Designing a minibinder against a class I SAM-dependent methyltransferase

An arginine on a helix marks one end of the binding site on this methyltransferase from Gammaproteobacteria. Beside it lie nonpolar side chains and a strand available for backbone pairing. All structures and binding effects described here come from a computer model, not from experiment.

Target sequence: MTHSVSPGNSSIADLVAALPEKYQPIFGHPEISDGSSRGCEDRLEVILDVVGHLRTALGRPIRVLDLGCAQGYFSLNLAARGAIVHGADFLDRNVAVCRALAEEQGFVAATFECARIEDIVGGWRLADMISSSG

Starting binder, 71 residues: EDDLIGKVIKISKNGNKKIIDIDDEDFDFEDDDIIHVAVIDEDVDLIHLYEDDVEELKKVLKMILKALKKK

Co-folded model of the target and the binder:
């Protein structure tokens, strides 16, 4: 028996269909990007301008922490343009979509985790405390 | 000389941008605002923050700013 009866991974369309809500366009999948507002696209333009200025000032790809990344619209658009991105969202199904989209695109510099934002920010402070004690 | 580092950038749902010094206390948030905090840290250059609940947005931003002030 060479094929699986119980698939281990769902297609992106299946993962998106299982979401309780969509807040953002689905990167690379306009056919399933319903509920997207023009606000996401307009805000992306402003965000890309900010990122571009920071990249120019720093002279290197910028490292972005995306807190509340949802379906990854902003994270993935930034990764597509050379940013190093780590996204966090409370809903594991959002993170599954983000990871599937990043894998589909080959964005090795886009990583995602399921976590509460306060735990991420707390871990950041914890890392600072460890650094200062060392 | 126009440096975004150390700034809070508020981006409204209309795409309007407001740049606020990180030391300012009075943040005028509305629904669906996106917040960028431009920092130079060991691991992070930009924090992109989105919360659809304004009260949670305020709470998280206060946590971030408190963490930055400890440095």
């Amino acid at each position: 028996m060479t094929h699986s009866v119980s698939p281990g991974n769902s297609s992106i369309a299946d993962l998106v269909a299982a979401l309780p809500e969509k807040y953002q366009p689905i990167f690379g999948h306009p056919e399933i990007s319903d509920g997207s507002s023009r606000g996401c696209e307009d805000r992306l333009e402003v965000i890309l301008d900010v990122v571009g200025h920071l990249r120019t000032a720093l002279g290197r790809p910028i490292r972005v922490l995306d807190l509340g990344c949802a379906q990854g619209y902003f994270s993935l658009n930034l990764a597509a343009r050379g940013a190093i991105v780590h996204g966090a969202d409370f809903l594991d199904r959002n993170v599954a979509v983000c990871r599937a989209l990043a894998e589909e695109q080959g964005f090795v510099a886009a990583t995602f985790e399921c976590a509460r934002i306060e735990d991420i920010v707390g871990g950041w402070r914890l890392a600072d405390m460890i650094s200062s004690s060392g | 000389e126009d440096d975004l580092i150390g700034k809070v950038i508020k981006i409204s749902k209309n795409g309007n941008k407001k740049i606020i010094d990180i030391d300012d206390e009075d943040f005028d948030f509305e629904d669906d605002d996106i917040i960028h905090v431009a920092v130079i840290d060991e691991d992070v250059d930009l924090i992109h923050l989105y919360e659809d609940d304004v009260e949670e947005l305020k709470k998280v931003l206060k946590m971030i700013l408190k963490a930055l002030k400890k440095k």

At the start, the binder's fourth strand pairs with target Arg63, Leu65 and Leu67. Its first strand covers the target helix bearing Arg43, and its own helix meets target Ile117 and Val121. Mutated positions always belong to the binder. Each variant is compared with the reference, the best design so far.

The first variant combines Asp43 to Glu, Asp45 to Ser and His48 to Asn, and it ranks far lower. The model cannot place it reliably. In the reference, fourth-strand Asp45 forms salt bridges with target Arg60 and Arg63. Serine cannot do this, though the three mutations cannot be judged separately.

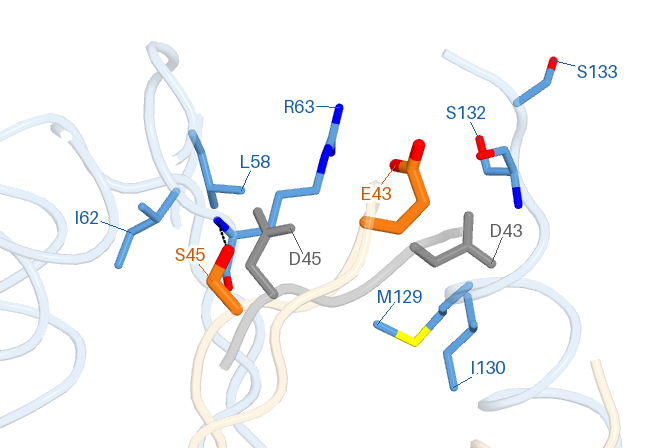
Asp45 to Ser and Asp43 to Glu near target Leu58, Ile62 and Arg63, with old side chains gray, new ones orange and target residues blue. Each close-up shows one of several predicted models, with close polar atoms joined by dashes; the discussion ignores those that don't recur across predictions.

With Leu46 to Ile, Tyr50 to Phe and Lys59 to Met, predicted binding is weaker. Both strand positions keep their backbone pairing, but Ile46 trades target Val64 for Val51. On the helix, Met59 gives up the salt bridge to target Glu118, a plausible part of the cost.

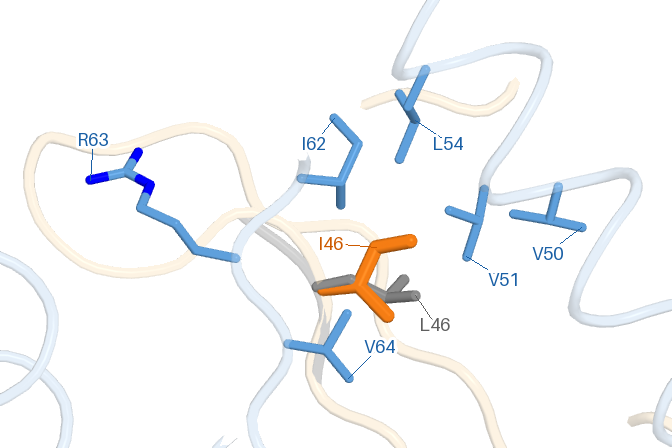
Leu46 to Ile among target Val51, Leu54, Ile62 and Val64.

Ile34 to Val, Leu46 to Glu and Ile64 to Tyr together score far below the reference. No dependable complex emerges. Leu46 normally sits against target Leu54, Ile62 and Val64, so a carboxylate there would probably be buried without a partner.

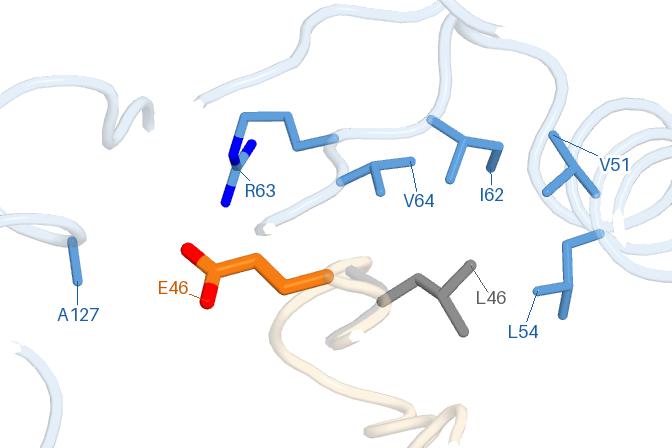
Leu46 to Glu beside target Leu54, Ile62 and Val64.

For Asp43 to Leu, Asp45 to Ser and Glu51 to Asn, predicted binding is greatly reduced. The binder's position is again uncertain. Asp43 and Glu51 only graze the target in the reference, so suspicion falls on Ser45, which this variant shares with the first.

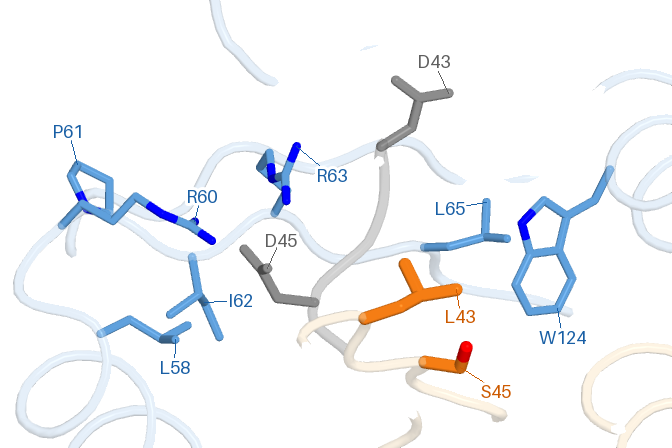
Asp45 to Ser and Asp43 to Leu, overlaid on the earlier pose near target Arg60 and Arg63.

Leu4 to Tyr, Asp45 to Phe and Lys71 to His give a variant that ranks higher, and all three are carried forward. The binder shifts on the target. Phe45 leaves the salt bridges behind and lies against target Leu65 and Leu126, suggesting that nonpolar packing can replace charge here. In the opening loop, Tyr4 keeps target Val50, trades Leu54 for His53 and hydrogen bonds to Asp49. His71 makes no lasting contact.

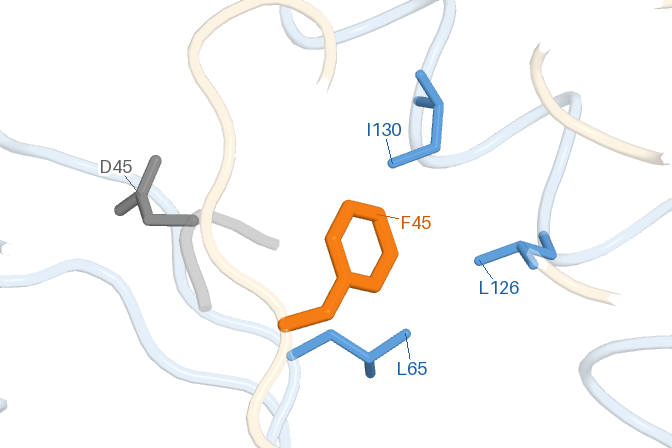
Asp45 to Phe with target Leu65, Leu126 and Ile130, the old binder overlaid on the new pose.

Predicted binding is essentially unchanged by Tyr4 to Phe, Asp43 to Ser and Val60 to Tyr. Phe4 still rests on target Val50 and His53 without the hydrogen bond, so the hydroxyl appears dispensable. Tyr60 meets target Ile117 as valine does. The reference stays.

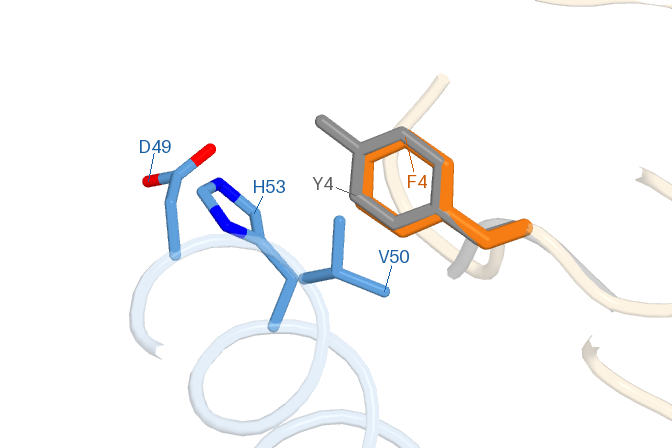
Tyr4 to Phe beside target Asp49, Val50 and His53.

A variant with Glu42 to Ser, Val44 to Ala and Tyr50 to Lys ranks much lower. Ser42 has a hydrogen bond to target Arg60 in place of a salt bridge. Ala44 loses its backbone pairing and its packing against target Val51, Ile62 and Val64. Lys50 drops the tyrosine's contacts with target Tyr23, Gln24, Gly68 and Ala70. Both ends of the strand loosen, which may explain the fall.

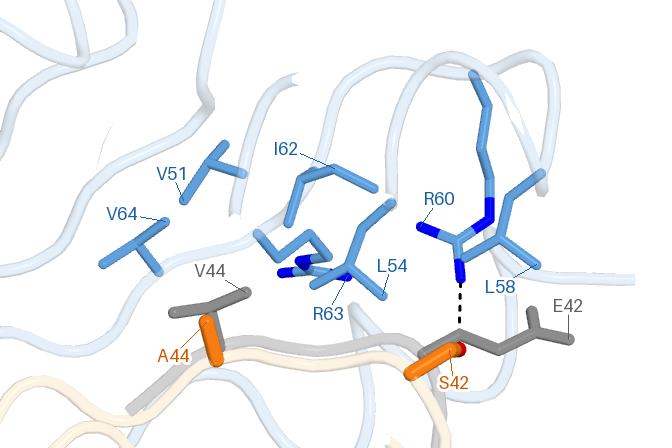
Val44 to Ala and Glu42 to Ser near target Arg60, Ile62 and Val64.

Ile11 to Arg, Lys13 to Gln and Tyr50 to Thr also score well below the reference. First-strand Arg11 gains a salt bridge to target Asp42 but abandons Arg43, Val46 and Ile47, while Gln13 and Thr50 hold no contact. The new charge pair does not seem to repay the lost packing.

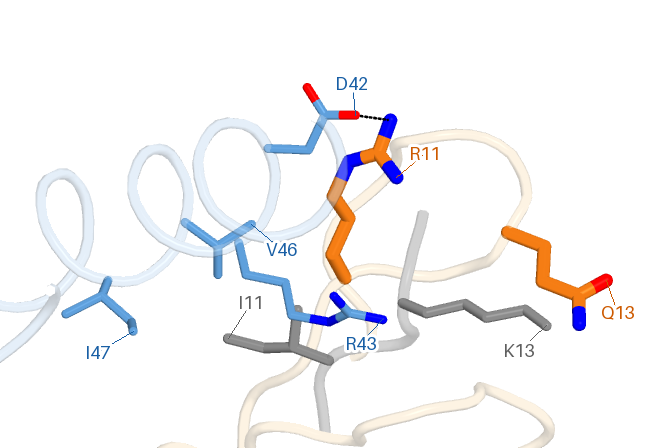
Ile11 to Arg and Lys13 to Gln beside target Asp42, Arg43, Val46 and Ile47.

After Asn14 to Lys, His36 to Gln and Val44 to Gly, predicted binding is stronger, and this variant becomes the reference. The binder moves again. On the third strand, Gln36 hydrogen bonds to target Arg43 and lies against Phe74, where histidine had no stable partner. Lys14 remains peripheral. Gly44 gives up the valine's packing and pairing, while binder Tyr4 and Ile40 reach target Leu54. Valine at 44 is evidently not essential in this arrangement.

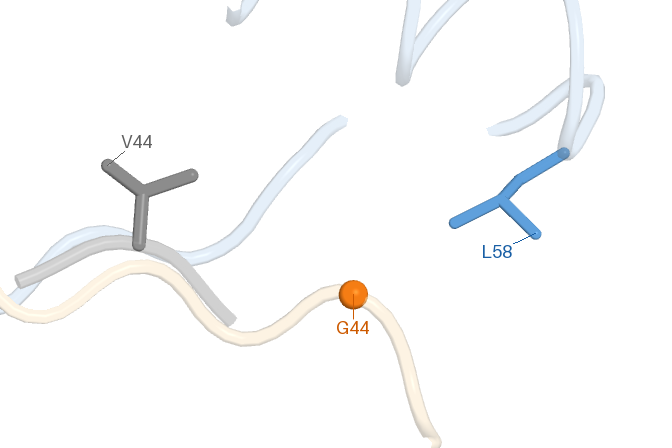
Val44 to Gly near target Leu58, the old binder overlaid on the new pose.

Combining Asp41 to Asn, Leu46 to Glu and Ile47 to Ser leaves predicted binding far weaker. The model finds no convincing placement. Glu46 again brings charge to the paired strand, and serine is a poor substitute for the isoleucine covering target Leu65 and Leu67. Either could be responsible.

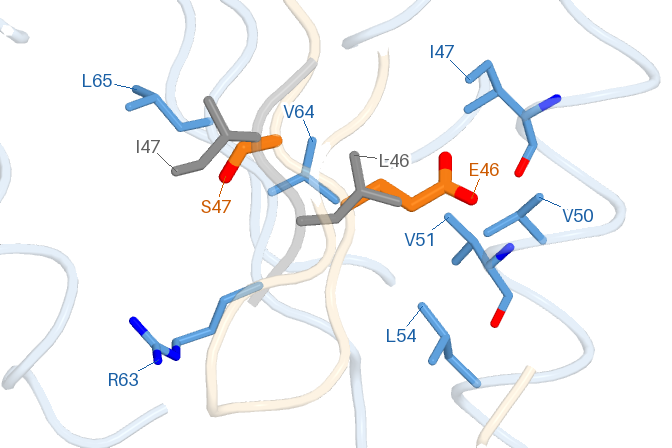
Leu46 to Glu and Ile47 to Ser, overlaid on the earlier pose near target Val64 and Leu65.

Asp41 to Thr, His48 to Asn and Leu49 to Ile rank about level with the reference and are not kept. Asn48 loses the ring's packing against target Ile47 and Phe74 but preserves the backbone pairing and the hydrogen bond to Asp66. Ile49 settles against target Leu67. Asparagine at 48 is thus tolerated here.

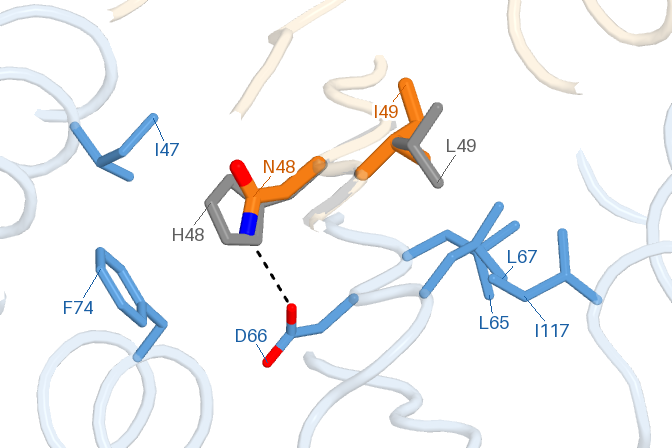
His48 to Asn and Leu49 to Ile near target Asp66, Leu67 and Phe74.

Predicted binding is improved with Asp2 to Ile, Lys10 to Leu and Ala67 to Glu, which join the reference. Ile2 removes a negative charge near target Asp49, possibly relieving repulsion. Leu10 has no regular target contact, and helix residue Glu67 touches target Leu126 as alanine did, so the contacts explain little else.

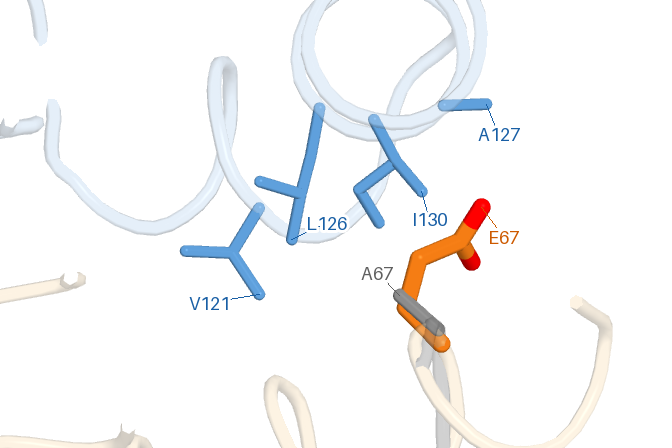
Ala67 to Glu near target Val121, Leu126, Ala127 and Ile130.

The variant carrying Leu46 to Trp, His48 to Ile and Glu67 to Tyr scores far below the reference. Trp46 reaches widely across target Ile47, Val50, Val51, Leu54 and Leu78, and Tyr67 adds Ala127 and Ile130. However, Ile48 loses target Asp66 and Phe74, and binder Lys13 and Gln36 lose contacts with target Arg43. The bulky indole may crowd the interface despite touching more of it.

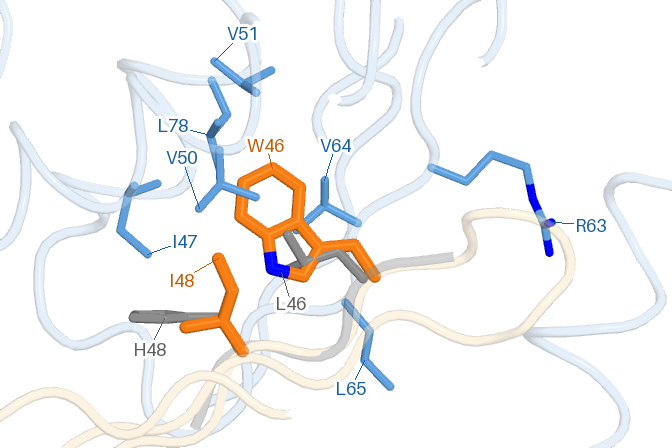
Leu46 to Trp and His48 to Ile among target Ile47, Val50, Val51, Val64 and Leu78.

Ala38 to Leu, His48 to Ser and Leu49 to Ile make no clear difference to predicted binding. Third-strand Leu38 adds packing against target Ile47 and Val50, while Ser48 keeps only its backbone pairing. Gains and losses may cancel, and the reference stands.

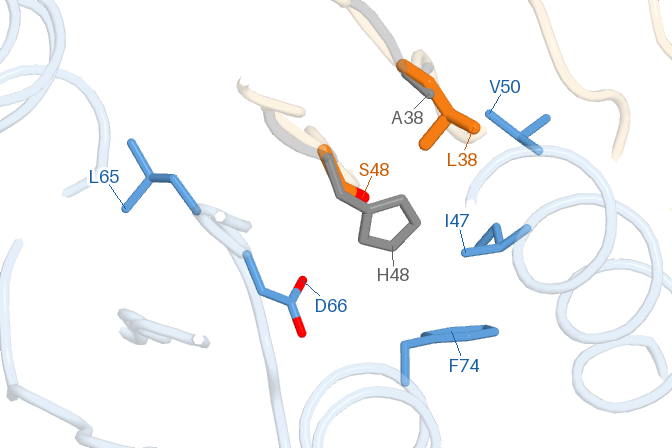
His48 to Ser and Ala38 to Leu near target Ile47, Val50, Asp66 and Phe74.

With Ile11 to Arg, Ile47 to Val and His48 to Gln, the design ranks lower. Val47 retains the isoleucine's partners, and Gln48 keeps the hydrogen bond to target Asp66 while losing Phe74. Arg11 is the likelier problem: it leaves target Ile47 and brings positive charge close to Arg43. Binder Lys17 also loses its salt bridge to target Asp49.

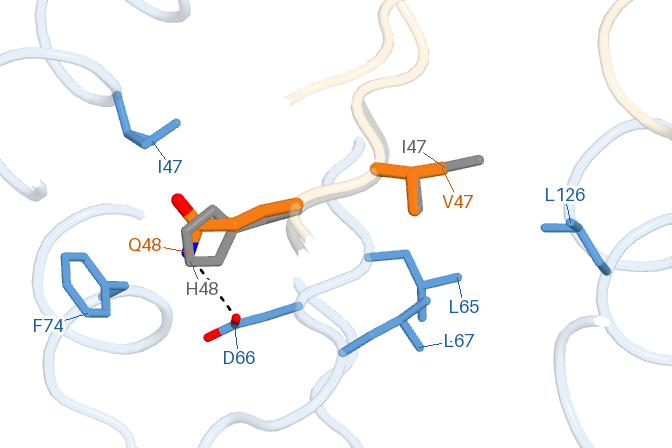
His48 to Gln and Ile47 to Val beside target Leu65, Asp66, Leu67 and Phe74.

Predicted binding holds steady with Phe45 to Ile, His48 to Ser and Tyr50 to Ser, so none is adopted. Ile45 keeps target Arg63 and Ile130 but not Leu65 or Met129. Both serines maintain backbone pairing. In this pose Tyr50 already binds through its backbone, which may be why its ring can go.

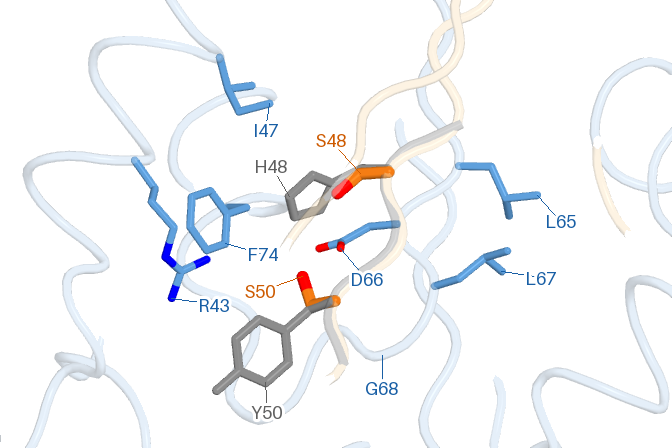
His48 to Ser and Tyr50 to Ser near target Leu65, Asp66, Leu67 and Phe74.

Phe45 to Val, His48 to Ser and Val60 to Phe score about the same as the reference. Val45 touches target Arg63 and Ile130, Ser48 stays paired, and Phe60 extends from target Ile117 to Glu118. A smaller nonpolar residue seems adequate at 45.

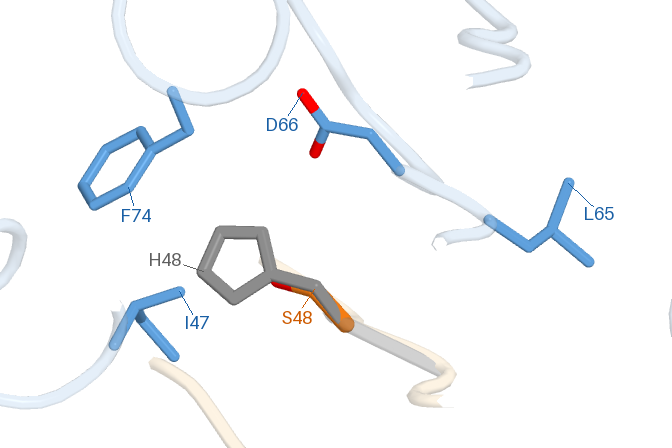
His48 to Ser beside target Ile47, Leu65, Asp66 and Phe74.

The best design is the twelfth variant, which ranks far above the start and has a confidently predicted interface. It carries Ile2, Tyr4, Leu10, Lys14, Gln36, Gly44, Phe45, Glu67 and His71.

Final sequence: EIDYIGKVILISKKGNKKIIDIDDEDFDFEDDDIIQVAVIDEDGFLIHLYEDDVEELKKVLKMILKELKKH

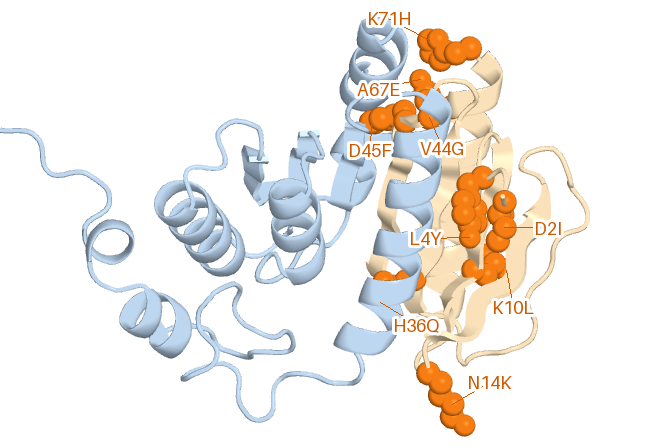
The final complex, with the target pale blue, the binder pale orange and side chains that differ from the start as orange spheres.

The predictions favor a binder whose strand pairs with target Arg63, Leu65 and Leu67 and carries nonpolar side chains: Phe, Ile or Val at 45, Leu at 46 and Ile at 47. Positions 48 and 50 accept serine in the final pose, where their backbone seems to matter most. Along the target's Arg43 helix, the favored binder has an aromatic ring at 4, Ile at 11, Gln at 36 facing the arginine, and Lys17 paired with target Asp49. Nonpolar residues at 60, 63 and 64 cover target Ile117 and Val121. The predictions argue against Glu or Trp at 46, Ser at 45 or 47, Arg at 11 and perhaps an acid at 2, though each of these was assessed only alongside other mutations.